The site on this target, a PqqD family protein, posed a problem of mixed chemistry: aromatic and aliphatic side chains on its helices lay among lysines, arginines and the exposed backbone of loops and strands. A binder had to cover the greasy surfaces while leaving the polar groups a partner or access to water. The starting design was a helical minibinder of 77 residues.

Target sequence: MKENLLEHRPTQIKNNEIESVYENGKITIIYPKKFGRIEKWVKDRIGGPDQVRRPLDKFTTFIWENCNGENNIAEIISKFDRKFGEEVAPADVRVQKFIKQLLELNLITLNL

Starting binder sequence: MDIDEIVKDFFKIFYRYSKSERREILLRLLERAYEDVVREAEDLFGSELDEKQLAYEVVFQAAVLLVYLAIYLSSNS

Nothing here was measured: the structures were predicted, and every effect on binding was a computational judgment of the modelled interface. Each round mutated the best binder so far, called the reference, and was compared with it.

Round 1 put alanine in place of Tyr56, in the binder's third helix, and predicted affinity was essentially unchanged. The tyrosine had hydrogen-bonded to the backbone of target Gly47 and lain against Gly48 and Pro49 in the same loop, whereas alanine reached only Pro49. Elsewhere, binder Leu44 took over some packing from its neighbour Phe45. The ring seemed dispensable in this setting, but the starting design remained the reference.

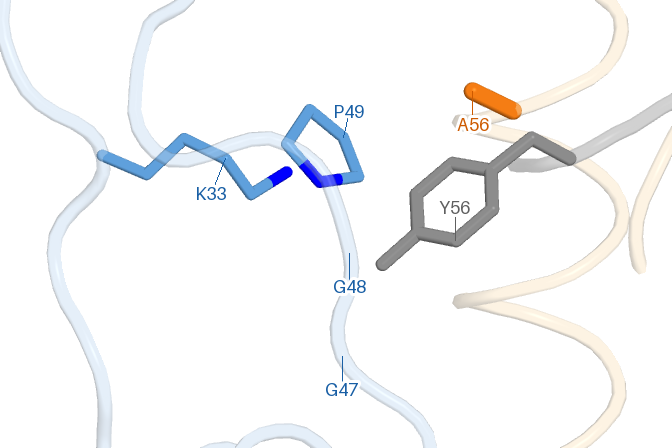
Alanine (orange) stands in place of binder Tyr56 (gray), near target Lys33, Gly47, Gly48 and Pro49 (blue). Dashes in these pictures mark polar contacts in a single prediction; the text follows the consensus of the predictions, so the two can differ.

In round 2, lysine in place of Asp4 (first helix) and threonine in place of Ser47 (the loop after the second helix) left predicted binding about level. Asp4 had formed a salt bridge with target Arg45 and a hydrogen bond to target Trp41, and lysine only grazed them. Threonine gave up the serine's packing and hydrogen bond at target Pro55. These contacts apparently added little, perhaps because water competes well for polar groups. Neither mutation was kept.

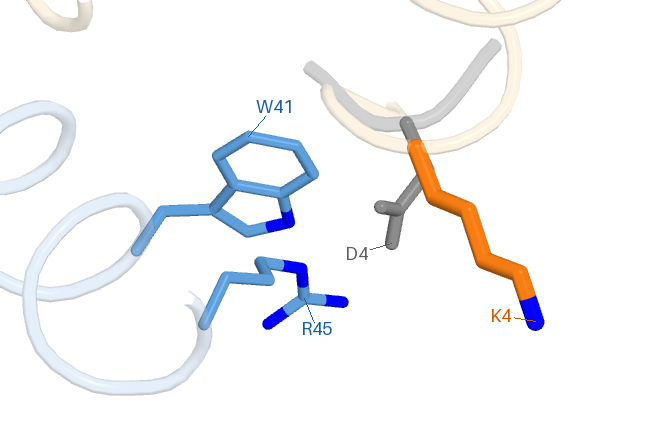
Lysine in place of binder Asp4 is shown with target Trp41 and Arg45.

Round 3 combined tyrosine in place of Glu57 with lysine in place of Ala63, both in the third helix; predicted affinity fell steeply, and the pair was dropped. Glu57 had formed a salt bridge with target Lys33, and Ala63 had rested on target Val42. The variant could not be placed reliably. Losing the charge pair or forcing a long cation against a hydrophobic surface could each have been responsible.

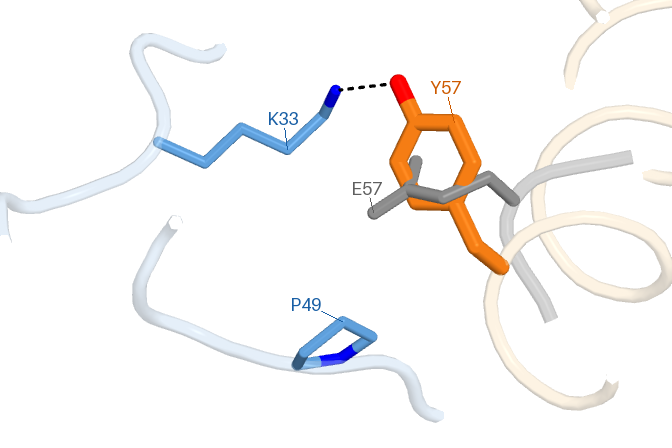
Tyrosine in place of binder Glu57 appears with target Lys33 and Pro49.

Round 4 introduced valine in place of Glu40 in the second helix, with glycine in place of Phe60 and isoleucine in place of Val67 in the third. The set was predicted to impair binding severely and was discarded. Glu40 had paired with target Arg54, Val67 had touched target Ile38 and Trp41, and Phe60 had covered target Phe35, Glu39, Val42, Lys43 and Ile46. No dependable binding geometry emerged. Stripping the ring from so broad a patch was a plausible cause, though it was not tested alone.

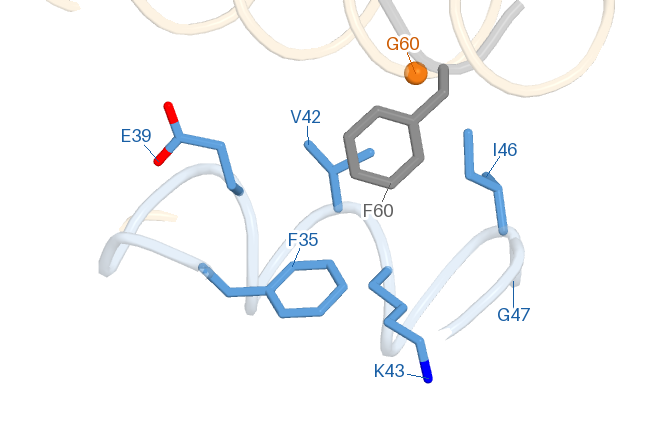
Glycine in place of binder Phe60 is drawn with target Phe35, Glu39, Val42, Lys43 and Ile46.

Proline in place of Glu48, in the binder's loop, was the mutation of round 5, and it was predicted to boost binding greatly. Both side chains merely brushed target Pro55, so direct contact did not explain the gain. Nearby, binder Phe45 gained a backbone hydrogen bond to target Thr60 and packing on target Gln101, and binder Glu40 settled against target Arg54, while binder Asp43 lost its backbone bond to Gln101. Proline restricts backbone rotation and may have held the loop in a shape that presented its neighbours better. This variant became the reference.

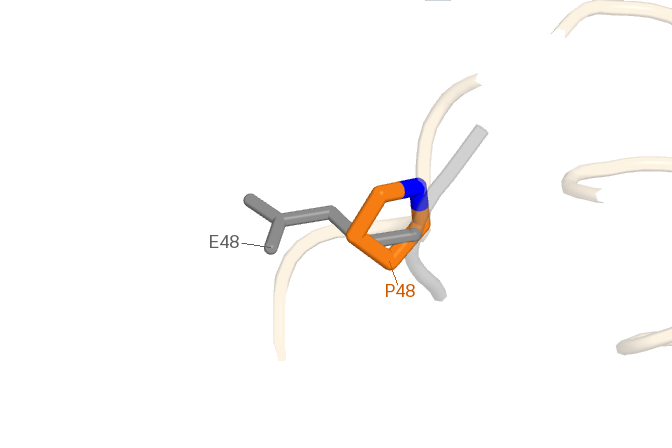
Proline in place of binder Glu48 is shown with no target residue close enough to draw.

With isoleucine in place of Leu49, next along the loop, predicted affinity fell sharply in round 6. Leucine had leaned on target Pro55, but isoleucine made no lasting contact. Binder Phe45 lost its new contacts with target Thr60 and Gln101, and binder Gln53 lost a hydrogen bond to the backbone of target Arg53. Branching closer to the backbone may have distorted the loop. Leu49 stayed.

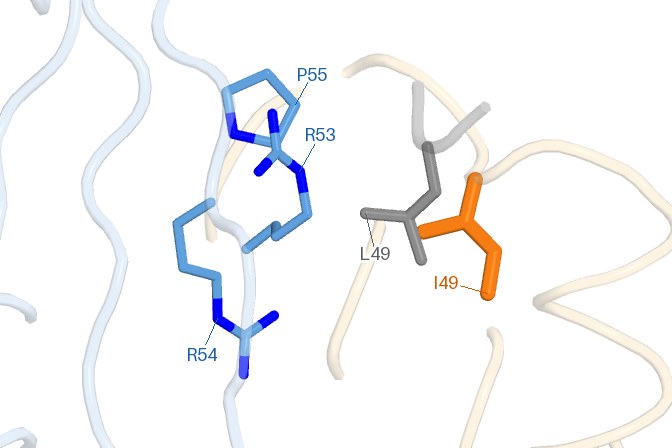
Isoleucine in place of binder Leu49 appears with target Arg53, Arg54 and Pro55.

Round 7 brought methionine in place of Asp4, isoleucine in place of Gly46 in the loop, and tyrosine in place of Ile71 in the third helix. Together they were predicted to diminish binding greatly, and none was retained. Methionine lay against target Trp41 without the aspartate's polar bonds. Isoleucine reached target Arg54, where glycine had only skimmed target Asp57, and tyrosine kept contact with target Ile38 while adding a hydrogen bond to target Arg37. However, binder Ser47 and Leu49 lost packing, and binder Phe45 lost its bond to target Thr60. This suggested, without proving, that the loop needed its flexible glycine.

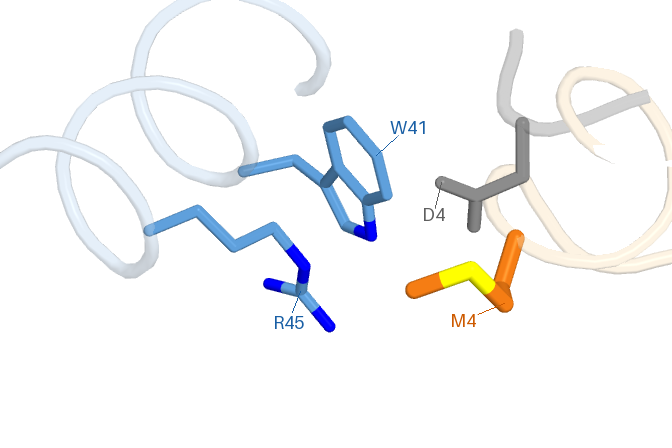
Methionine in place of binder Asp4 is drawn with target Trp41 and Arg45.

In round 8, alanine in place of Leu44 and isoleucine in place of Phe45, at the end of the second helix, caused a large fall in predicted affinity. Alanine gave up the leucine's packing on target Lys97 and Gln101. Isoleucine still met target Arg54, Phe98, Gln101 and Leu105 but, unlike the ring, missed Leu56. The salt bridge from binder Glu40 to target Arg54 also disappeared. The smaller side chains probably filled this pocket less well, and the reference stood.

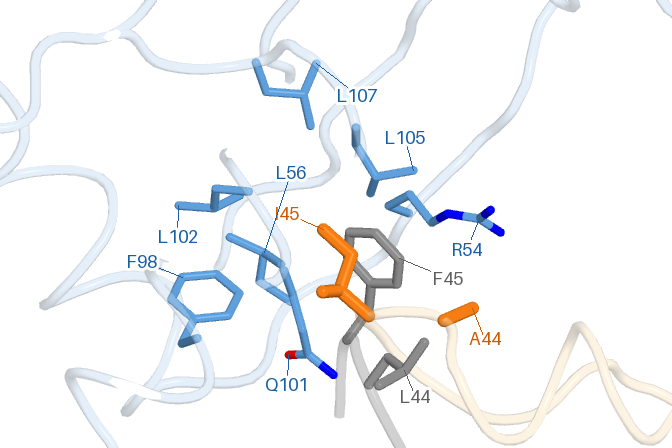
Isoleucine in place of binder Phe45 and alanine in place of Leu44 appear with target Arg54, Leu56, Phe98, Gln101 and Leu105.

Round 9 tried leucine in place of Ile3, in the first helix, with no appreciable effect on predicted binding. Leucine kept the packing on target Ile38 and Trp41 and lost that on Arg37, while binder Phe45 gained a main-chain hydrogen bond with target Asp57. Either isomer seemed able to cover this hydrophobic spot, and Ile3 was retained.

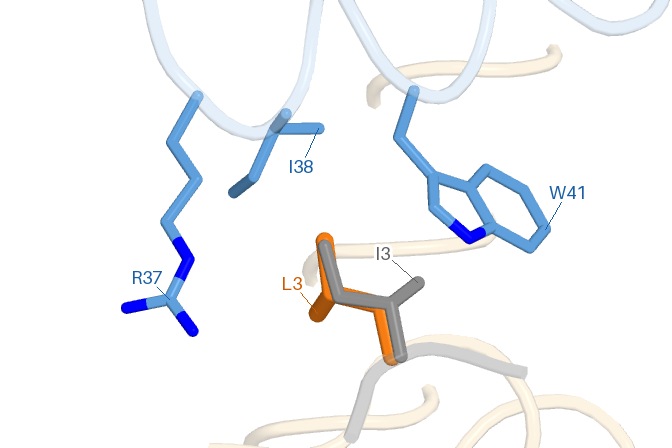
Leucine in place of binder Ile3 is shown with target Arg37, Ile38 and Trp41.

Round 10 combined tyrosine in place of Val7 (first helix), tyrosine in place of Gly46 and methionine in place of Val67. Predicted affinity fell far below that of the reference, which was kept. Both valines had touched target Trp41, and Gly46 had sat near target Asp57. The variant had no trustworthy pose, so crowding around the tryptophan and strain in the loop remained conjectures.

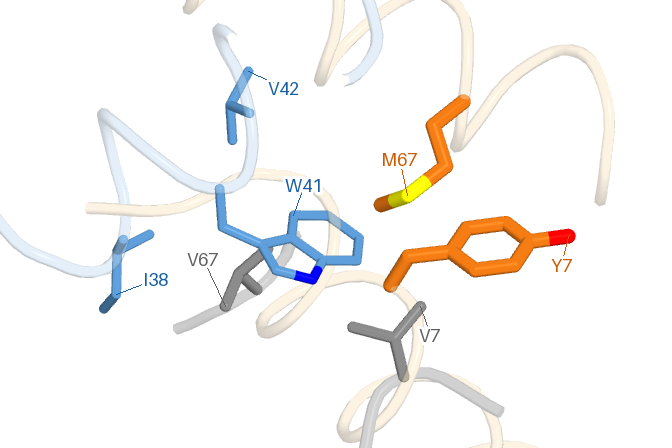
Methionine in place of binder Val67 and tyrosine in place of Val7 are laid onto the earlier pose, with target Ile38, Trp41 and Val42.

Glutamine in place of both Val7 and Ser47, in round 11, was predicted to impair binding heavily and was not adopted. Gln7 still touched target Trp41, though with a more polar side chain. Gln47 lay along target Pro55, Leu56 and Asp57 but lacked the hydrogen bonds that serine had made in this reference to the backbone of the latter two. Binder Ile3 and Leu49 also lost packing. Either mutation could have carried the cost.

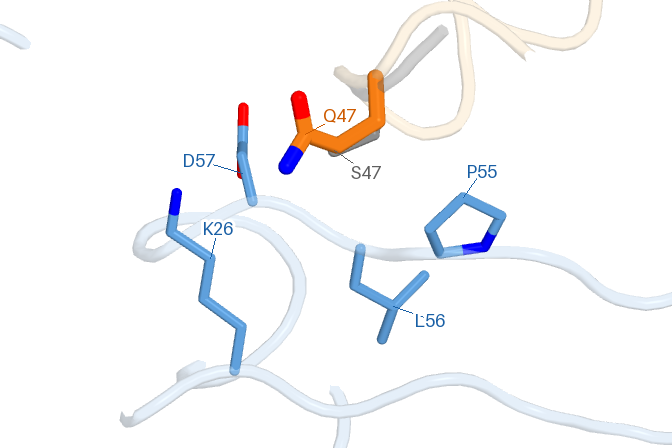
Glutamine in place of binder Ser47 appears with target Lys26, Pro55, Leu56 and Asp57.

Round 12 put glutamate in place of Asp50 in the loop, with arginine in place of Val59 and leucine in place of Phe60 in the third helix. The combination was predicted to improve binding. Glutamate, a methylene longer than the unengaged aspartate, formed a salt bridge with target Arg53. Arginine lay against target Ile46, which valine had scarcely reached. Leucine held target Val42 and Ile46 and added Lys33, giving up the ring's other contacts. Binder Phe45 gained a main-chain bond with target Asp57, although binder Ser47 lost its hydrogen bonds. Longer reach at positions 50 and 59 may have helped, but no mutation could be credited alone. All three entered the reference alongside Pro48.

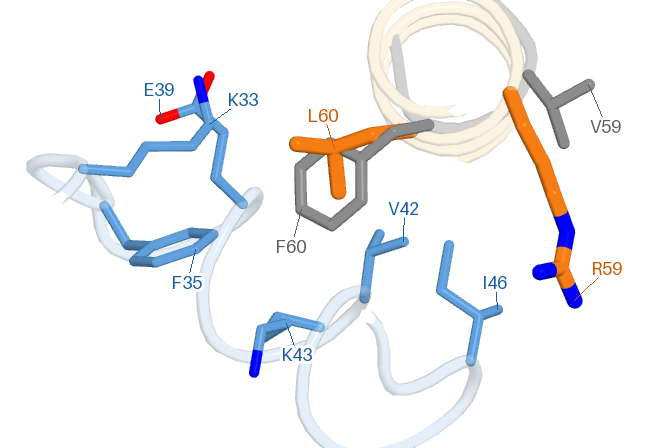
Leucine in place of binder Phe60 and arginine in place of Val59 are drawn with target Lys33, Phe35, Val42 and Ile46.

Predicted affinity held steady in round 13, with isoleucine in place of Val7 as the only mutation. Both side chains rested on target Trp41, and the extra carbon found no new partner. A compact hydrophobic residue appeared sufficient against the indole, and valine stayed.

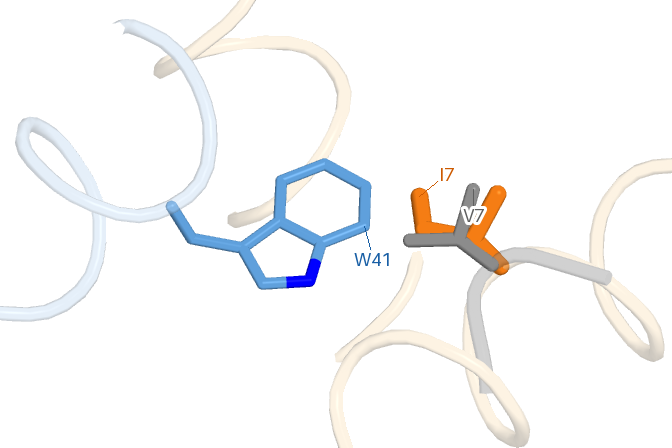
Isoleucine in place of binder Val7 is shown with target Trp41.

Round 14 returned to alanine in place of Tyr56, which this time was predicted to diminish binding. As before, the hydrogen bond to target Gly47 and the packing on Gly48 were lost, leaving Pro49. A new bond from binder Gln53 to the backbone of target Gln51 evidently did not compensate. The same local loss had been neutral in round 1, so the tyrosine's value seemed to depend on the rest of the interface. Tyr56 was kept.

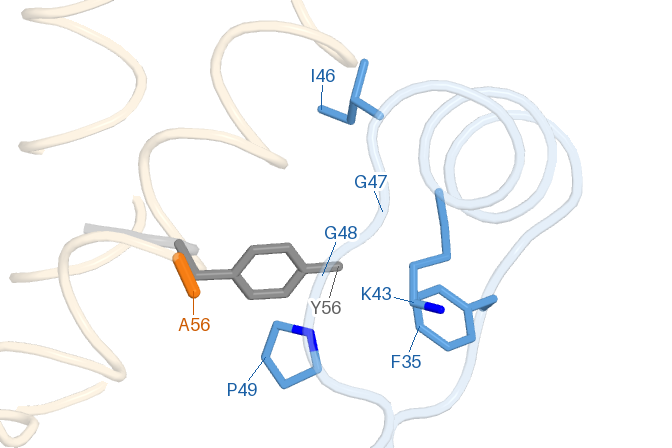
Alanine in place of binder Tyr56 appears with target Ile46, Gly47, Gly48 and Pro49.

In round 15, glutamine in place of Glu40 and phenylalanine in place of Ala41, both in the second helix, made little difference to predicted affinity. Glutamine forfeited the salt bridge to target Arg54, while the new ring lay against that arginine, which alanine had hardly touched. Binder Phe45 gained target Ile29, Leu102 and Leu107 as neighbours, but binder Asp4, Leu44 and Ser47 lost contacts. Gains and losses may have cancelled, and the reference was unchanged.

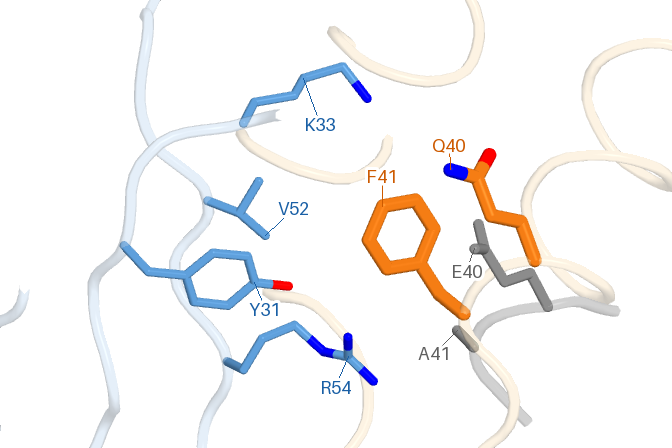
Phenylalanine in place of binder Ala41 and glutamine in place of Glu40 appear with target Tyr31, Lys33, Val52 and Arg54, the old binder laid onto the new pose.

Round 16 placed glutamine in place of both Ala41 and Phe45, and predicted affinity fell markedly. Gln41 found no stable partner. Phe45 had nestled among target Arg54, Leu56, Phe98, Gln101 and Leu105, its backbone bonded to target Asp57 and Thr60, whereas Gln45 only skimmed target Arg94, Lys97, Phe98 and Gln101. A polar amide is costly to bury and was probably a poor substitute in this largely hydrophobic pocket. Both mutations were dropped.

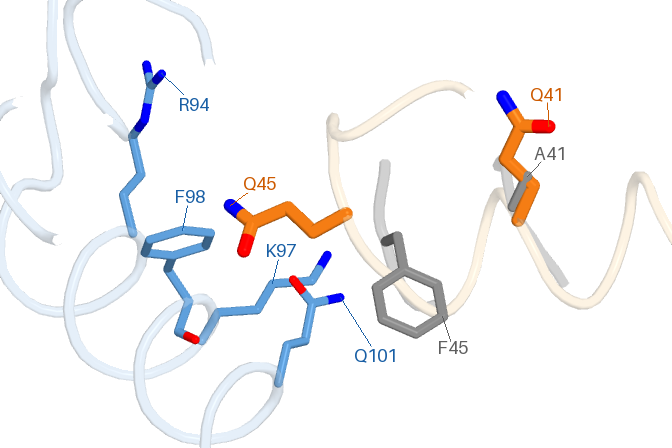
Glutamines in place of binder Phe45 and Ala41 appear with target Arg94, Lys97, Phe98 and Gln101, the old binder laid onto the new pose.

Round 17 joined leucine in place of Ile3, glutamine in place of Phe45 and valine in place of Ser47. These were predicted to impair binding severely and were set aside. The binder shifted, and none of the new residues kept a steady hold on the target, leaving its Trp41, the pocket around Phe98 and the Pro55–Leu56 stretch without those partners. Because Leu3 had been tolerated earlier, suspicion fell on the other two mutations, particularly the repeated loss of the ring.

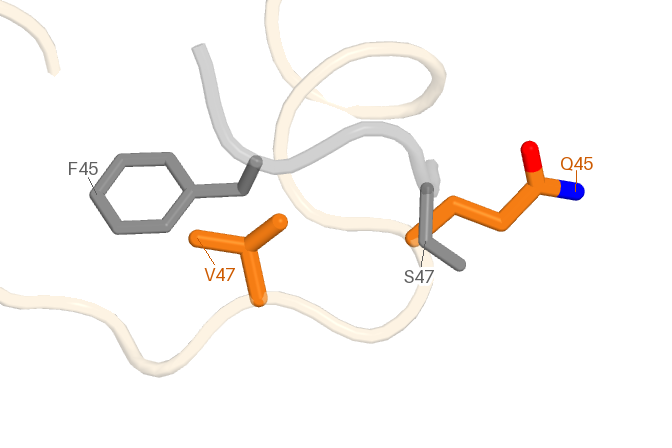
Glutamine in place of binder Phe45 and valine in place of Ser47 are shown with the old binder laid onto the new pose and no target residue within drawing range.

Phenylalanine in place of Gln53 and lysine in place of Val67, both in the third helix, were predicted in round 18 to diminish binding greatly. Gln53 had touched target Val52 and hydrogen-bonded to the backbone of target Arg53, a bond that a phenyl ring cannot make. Lysine brought a charge to where valine had met target Ile38 and Trp41. The modelled complex was too uncertain to distinguish these explanations, and the reference stood.

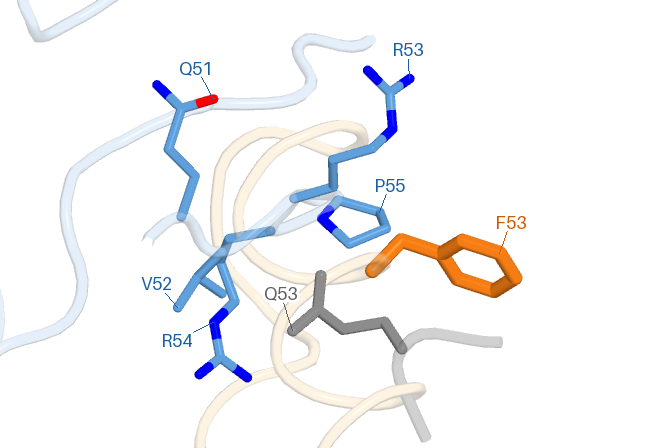
Phenylalanine in place of binder Gln53 is laid onto the earlier pose, with target Gln51 through Pro55.

Round 19 put asparagine in place of Leu44 and glycine in place of Ala63, and predicted affinity rose. Leucine had lain against target Lys97 and Gln101; asparagine stayed on Gln101 and hydrogen-bonded to it, while the backbone of binder Asp43 bonded to Lys97. Glycine largely withdrew from target Val42, as did binder Val64. Binder Leu60 gained target Phe35, and binder Glu57 came near the like charge of target Glu39. An amide may have suited the pocket's polar rim, though the two mutations were not separated. Both were carried forward.

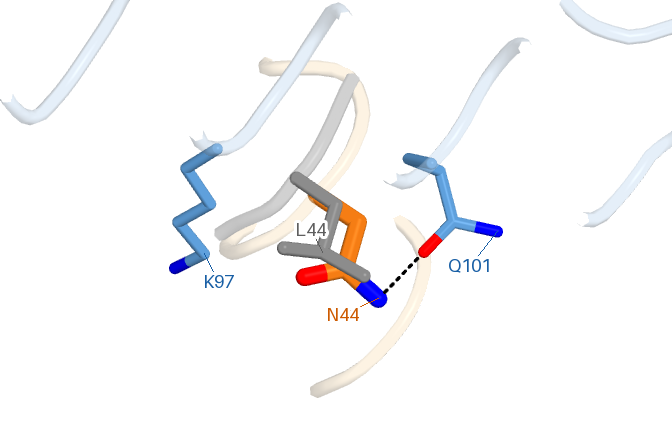
Asparagine in place of binder Leu44 is shown with target Lys97 and Gln101.

That variant was the best overall. It differed from the start by Asn44, Pro48, Glu50, Arg59, Leu60 and Gly63, had a confidently modelled interface, and was predicted to bind far better.

Final binder sequence: MDIDEIVKDFFKIFYRYSKSERREILLRLLERAYEDVVREAEDNFGSPLEEKQLAYEVRLQAGVLLVYLAIYLSSNS

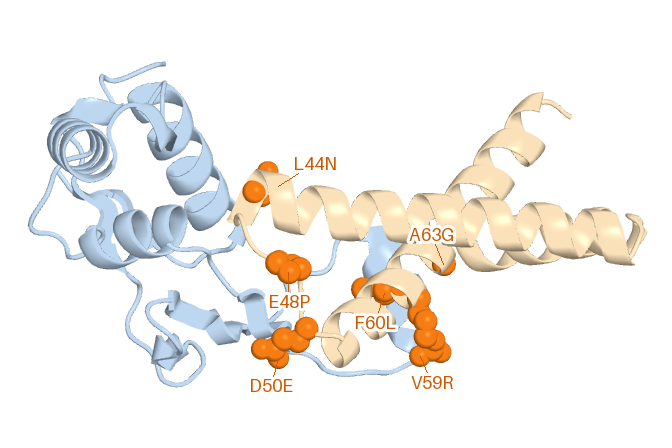
The whole final complex shows the target in pale blue and the binder in pale orange, with side chains that differ from the start as orange spheres.

Taken together, the predictions favored a binder with phenylalanine at position 45, seated among target Leu56, Phe98 and Leu105, its backbone bonded to target Asp57 and Thr60. Every variant that replaced it fared far worse, although each carried other mutations. In the adjoining loop they favored proline at 48, the only mutation to help on its own, leucine over isoleucine at 49, and probably glycine at 46 and a small polar residue at 47. Around this anchor, the best design matched polar groups to polar partners: Asn44 to target Gln101, Glu50 and Gln53 to target Arg53, and Tyr56 to the backbone of target Gly47.

Against the target helix bearing Ile38, Trp41, Val42 and Ile46, the predictions favored moderate aliphatic side chains at binder positions 3, 7, 60 and 67, a tiny residue at 63, and possibly a long one at 59. The changes to avoid, judging mostly from combined mutations, were lysine or much added bulk on that hydrophobic face, removal of the side chain at 60, a smaller or polar residue at 45, and branched or bulky substitutions likely to reshape the loop.